# Changing a nanobody against a Phanerochaetaceae acylphosphatase

## The starting design

The starting design was a 113-residue nanobody (VHH) that sat against helices and an adjoining loop of an acylphosphatase from Phanerochaetaceae. Every structure and binding effect described here was computed, not measured.

Target sequence: MALKSIEFSVSGLVQGVGYRYFVKGVARAEGLVGWVKNDPAGHVIGMAQGDGTAVETLKRELSIGPQHAKVTKVEVKSETSIDRLQFSSFNITY

Starting design: DVQLQASGGGSVQAGGSLRLSCVASQNISIMEYLGWYRQVPGSQRERVALIFNGVPFYAGSVEGRFTISRDNAKNSIYLQMNNLKPEDSAVYYCRATRRNSYWGQGTQVTVSS

Numbering runs sequentially along each chain rather than following an antibody scheme.

In the binder's CDR1, Glu32 formed a salt bridge with target Arg28, and Tyr33 lay over target Gly25 and Ala29. In CDR2, Phe52 covered target Tyr21, Lys24 and Gly25, Val55 leaned on the same tyrosine, and Phe57 rested against target Tyr21, Phe22 and Pro66. Binder Tyr58 made a backbone hydrogen bond to target Gln67, while Arg95 in CDR3 engaged target Ala29 and Glu30. From the framework, Gln44 hydrogen-bonded to target Arg60, Arg47 met target Phe22 and paired with target Glu61, and Glu63 touched target Gln67.

Each trial changed the baseline, meaning the best design up to that point.

## Trial 1: L50P+F57H

With L50P+F57H, the binder likely ranked far below the baseline. No reliable pose emerged. Binder Leu50 had only grazed target Val26, whereas Phe57 had covered the target's Tyr21, Phe22 and Pro66. Histidine is more polar than phenylalanine, and proline can distort a strand, so either change could have been responsible. Neither was kept.

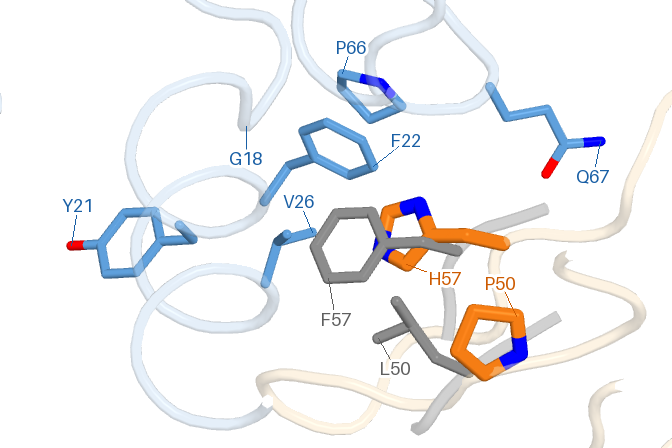
F57H and L50P are shown with old side chains in gray, new ones in orange, and target residues, including Tyr21, Phe22, Val26 and Pro66, in blue. These views use one predicted model apiece and draw its polar contacts as dashes; the text counts only contacts that most of the models share.

## Trial 2: P56I+T97A

On this prediction, P56I+T97A would make binding much weaker. Binder Pro56 and Thr97 had only brushed target Gln67 and Ala29, respectively, yet the variant could not be placed with confidence. Such light contacts did not explain the loss, and the baseline stood.

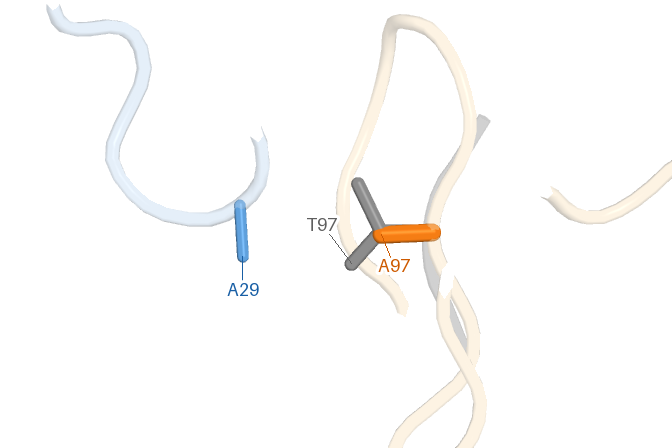
T97A is shown beside target Ala29.

## Trial 3: E32D+F57W

Assessed for binding to the target, the E32D+F57W variant was predicted to bind far less strongly than the baseline. Its placement was uncertain, and it was dropped. The shorter aspartate may have struggled to reach target Arg28, or tryptophan may have been too bulky for the patch that binder Phe57 had occupied.

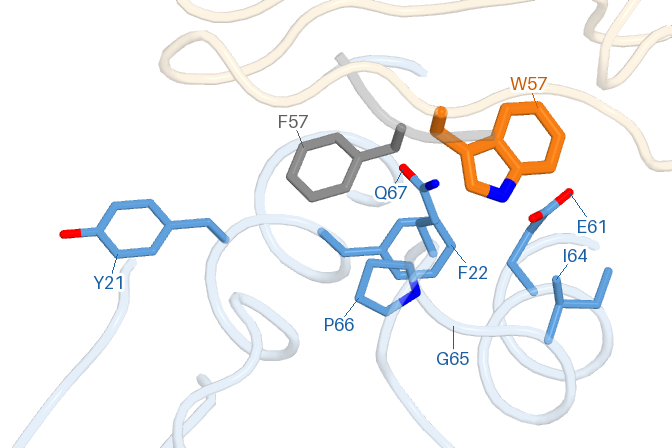
F57W is shown among target residues including Tyr21, Phe22 and Pro66.

## Trial 4: R95Q+T97R

R95Q+T97R was expected to weaken the complex greatly. Binder Arg95 had lain against target Ala29, hydrogen-bonded to its backbone and formed a salt bridge with target Glu30. Neutral glutamine cannot make that bridge, and an arginine at binder position 97 apparently offered no substitute, or did harm itself. No dependable pose was found, and the starting design remained the baseline.

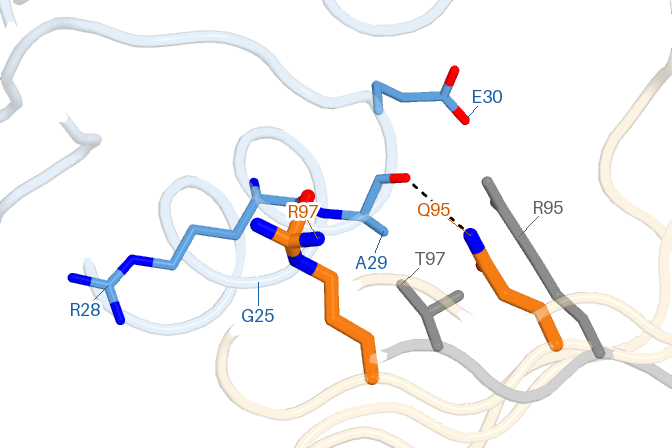
T97R and R95Q are shown with target Gly25, Arg28, Ala29 and Glu30.

## Trial 5: N53D+V55I

Our calculations indicated that N53D+V55I favored complex formation. Binder Asp53 only skimmed target Tyr21, as asparagine had, and Ile55 rested on that ring, as valine had. Elsewhere, binder Glu32 gained packing against target Arg28. Isoleucine's extra carbon may have covered the ring better, but the two changes were not separated. The variant became the baseline.

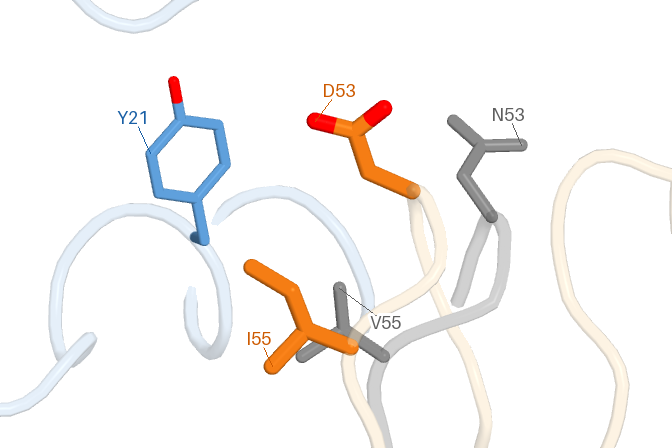
V55I and N53D are shown beside target Tyr21.

## Trial 6: Y33W+I55Y

If tested, Y33W+I55Y should come out far behind the baseline. Both changes enlarged side chains already touching the target, Tyr33 at target Gly25 and Ala29, and Ile55 at target Tyr21. Crowding was a plausible cause, though there was no trustworthy pose to confirm it. The pair was discarded.

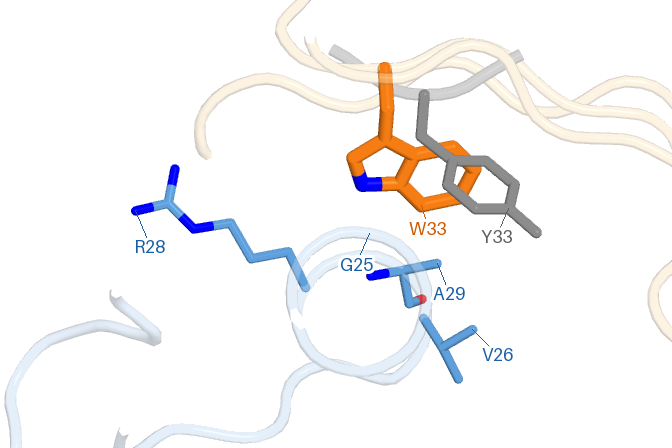
Y33W is shown with target Gly25, Val26, Arg28 and Ala29.

## Trial 7: D53F+F57L

With D53F+F57L, the binder likely ranked well below the baseline. The variant had no convincing pose and was set aside. Leucine removed the binder ring that had met target Tyr21, Phe22 and Pro66, while phenylalanine put bulk where binder Asp53 had scarcely reached the target. Either could have spoiled the fit.

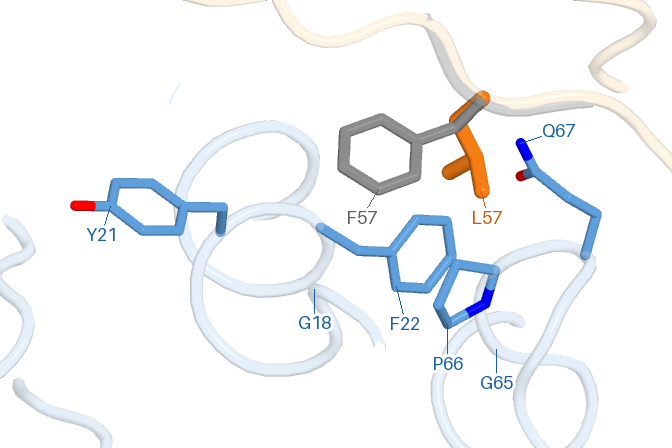
F57L, laid onto the earlier design's pose, is shown near target Tyr21, Phe22 and Pro66.

## Trial 8: Y33V+F52T

On this prediction, Y33V+F52T would make binding much stronger. Binder Val33 kept the tyrosine's contacts with target Gly25 and Ala29 and added target Arg28. Binder Phe52 had by now spanned target Lys24, Gly25 and Arg28, but Thr52 touched only the glycine, and neighboring binder Asp53 gained a salt bridge with target Lys24.

Glycine and alanine leave a helix face fairly flat. Replacing two large rings may have let the binder settle against that face and brought the charges together, although neither change could be credited alone. Both were carried forward.

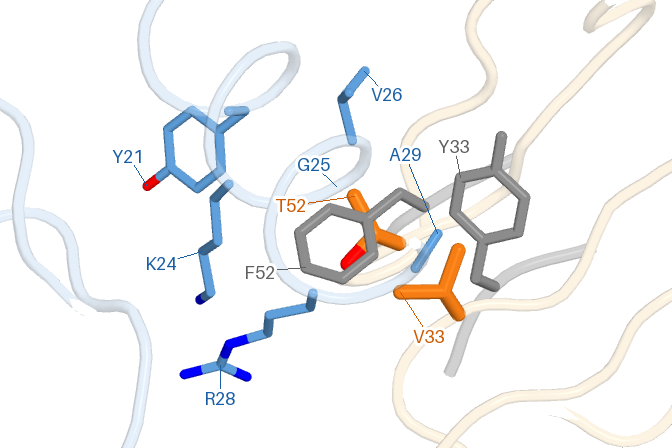
Y33V and F52T are shown with target residues including Lys24, Gly25, Arg28 and Ala29.

## Trial 9: V33T

The V33T variant was computed to bind the target less strongly than the baseline. Of valine's three partners, Thr33 retained only target Ala29. The binder also lost the Glu32 salt bridge to target Arg28, Arg47 packing against target Glu61, and Phe57 packing against target Pro66. New contacts from binder Leu50, Asp53 and Thr97 did not compensate.

Threonine resembles valine in shape but swaps a methyl for a hydroxyl, suggesting that this spot preferred a nonpolar surface. Val33 stayed.

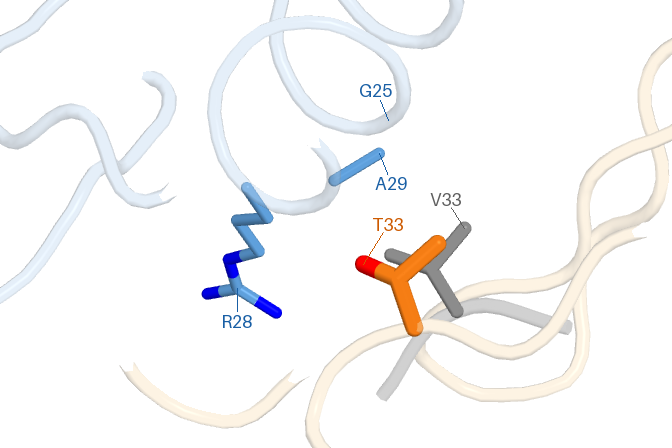
V33T is shown with target Gly25, Arg28 and Ala29.

## Trial 10: D53G

D53G was expected to weaken the complex with the target. Binder Asp53 had paired with target Lys24, whereas glycine made no lasting contact. This single change suggested that the salt bridge was useful, although glycine may also have loosened the loop. Asp53 was retained.

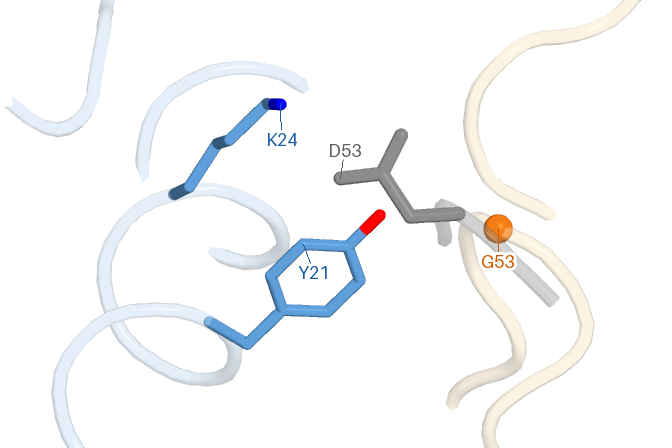
D53G is shown with target Tyr21 and Lys24.

## Trial 11: V33I+D53N

Our calculations indicated that V33I+D53N strongly disfavored complex formation. The variant could not be positioned reliably. Asparagine removed the charge that had paired with target Lys24, and isoleucine added bulk where valine had fitted against target Gly25, Arg28 and Ala29. Both may have contributed, and neither was kept.

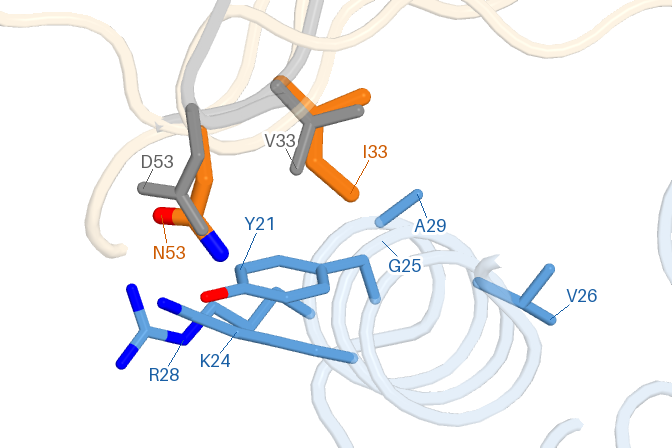
V33I and D53N, laid onto the earlier design's pose, are shown near target Lys24, Gly25, Arg28 and Ala29.

## Trial 12: E32Q

If tested, E32Q should come out roughly level with the baseline. Binder Gln32 gave up the salt bridge with target Arg28 but lay against that residue. A neutral side chain of similar length therefore seemed sufficient here. With no clear gain, the baseline kept Glu32.

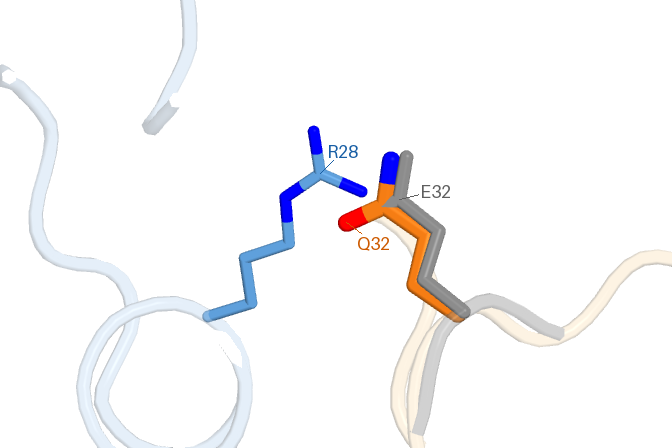
E32Q is shown beside target Arg28.

## Trial 13: D53G+F57T

With D53G+F57T, the binder likely ranked below the baseline. Gly53 again forfeited the bridge to target Lys24, and Thr57 reached target Phe22 but no longer target Tyr21 or Pro66. Binder Glu32 also lost its salt bridge. Binder Leu50 gained contact with target Gly25, and Tyr58 a hydrogen bond between its backbone and that of target Gln67, apparently too little to offset the losses. The baseline was unchanged.

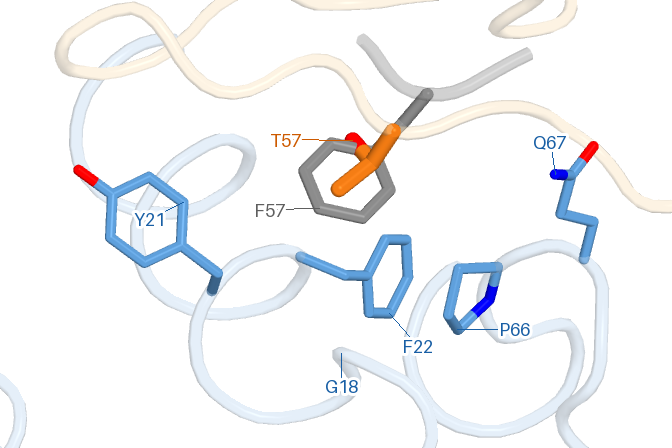
F57T is shown among target residues including Tyr21, Phe22 and Pro66.

## Trial 14: P56Y

On this prediction, P56Y would make binding stronger. Binder Pro56 had hardly met target Gln67, but Tyr56 made a backbone hydrogen bond to it. Binder Glu63 gained a hydrogen bond to target His68, while Val33 lost its packing against target Arg28.

Proline restricts the backbone and lacks an amide hydrogen, so the benefit may have come more from removing it than from adding a ring. This variant became the baseline.

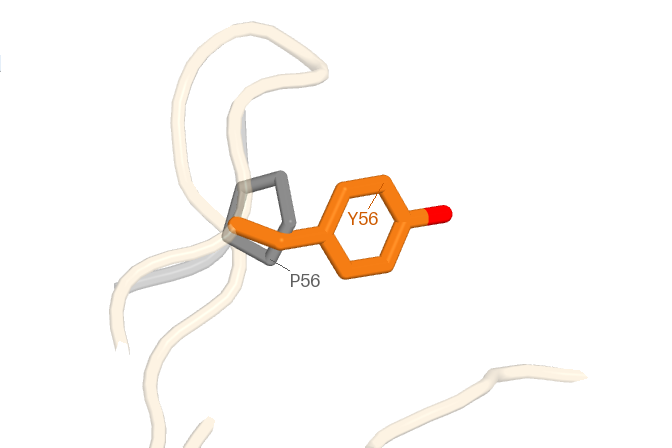
P56Y is shown with no target residue near enough to be drawn.

## Trial 15: T52F+F57G

The T52F+F57G variant was predicted to bind far less strongly than the baseline. Binder Phe52 spread over target Tyr21, Lys24 and Gly25, but Gly57 merely grazed target Phe22. Binder Ile55 and Tyr56 picked up contacts, while Glu32, Gln44 and Arg47 lost contacts with target Arg28, Arg60 and Phe22, respectively. Uncovering the aromatic patch probably hurt, and restoring bulk at binder position 52 may have too. The pair was dropped.

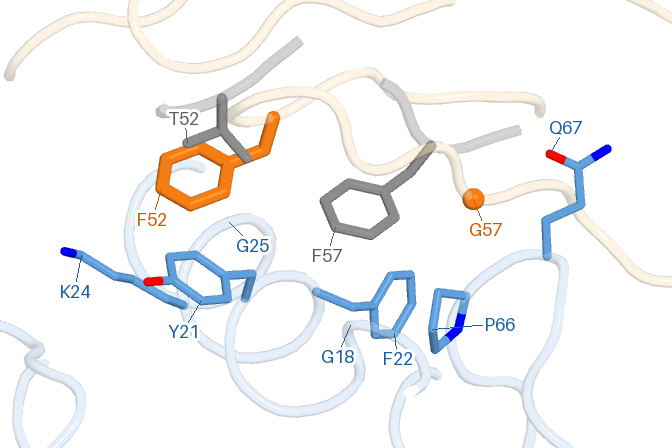
F57G and T52F are shown with target residues including Tyr21, Phe22, Lys24, Gly25 and Pro66.

## Trial 16: E32W+Y58Q

E32W+Y58Q was expected to weaken the complex severely. No credible pose was obtained, and the baseline stood. Tryptophan replaced the binder glutamate that had paired with target Arg28, perhaps crowding it. Binder Tyr58 had bonded to target Gln67 through its backbone, which glutamine could also do, so that contact offered no clear explanation.

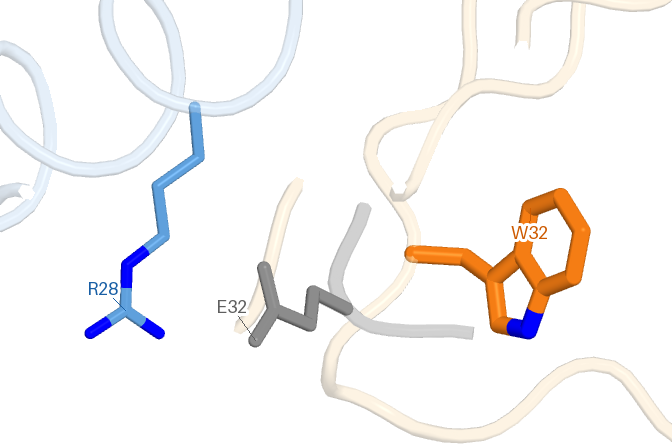
E32W is shown beside target Arg28.

## The final design

The best design came from trial 14 and carried Y33V+F52T+N53D+V55I+P56Y. It was predicted to bind far better than the start, with a confidently modelled interface.

Final design: DVQLQASGGGSVQAGGSLRLSCVASQNISIMEVLGWYRQVPGSQRERVALITDGIYFYAGSVEGRFTISRDNAKNSIYLQMNNLKPEDSAVYYCRATRRNSYWGQGTQVTVSS

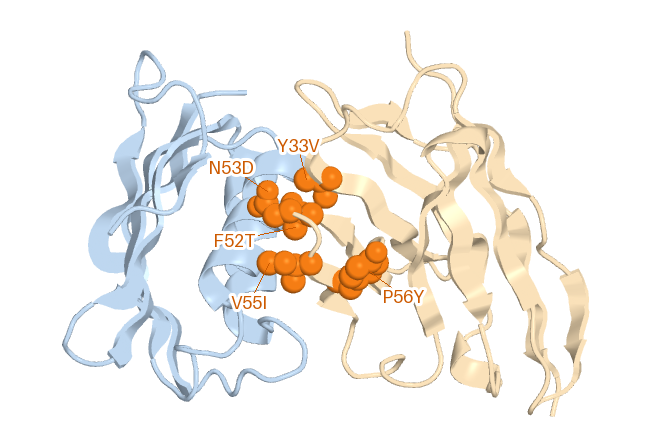
The whole final complex is shown with the target in pale blue, the binder in pale orange, and side chains that differ from the start as orange spheres.

## What this target wants from a binder

Over target Gly25 and Ala29, the predictions favored compact binder side chains: nonpolar Val33 together with Thr52. At target Tyr21, Phe22 and Pro66, they favored hydrophobic cover from binder Phe57, with Ile55 alongside. Every variant lacking Phe57 fared worse, although each carried a second change.

Among polar contacts, they favored an acidic residue at binder position 53 facing target Lys24, and a backbone at position 56 able to hydrogen-bond to target Gln67. Binder position 32 accepted glutamate or glutamine. The best design also retained the contacts of binder Gln44, Arg47, Tyr58, Glu63 and Arg95, none of which was changed alone.

The predictions argued against polar threonine at binder position 33 and glycine at 53. Less directly, through paired changes, they argued against large rings at binder positions 32, 33, 52, 53 and 55, and against giving up Phe57 or Arg95.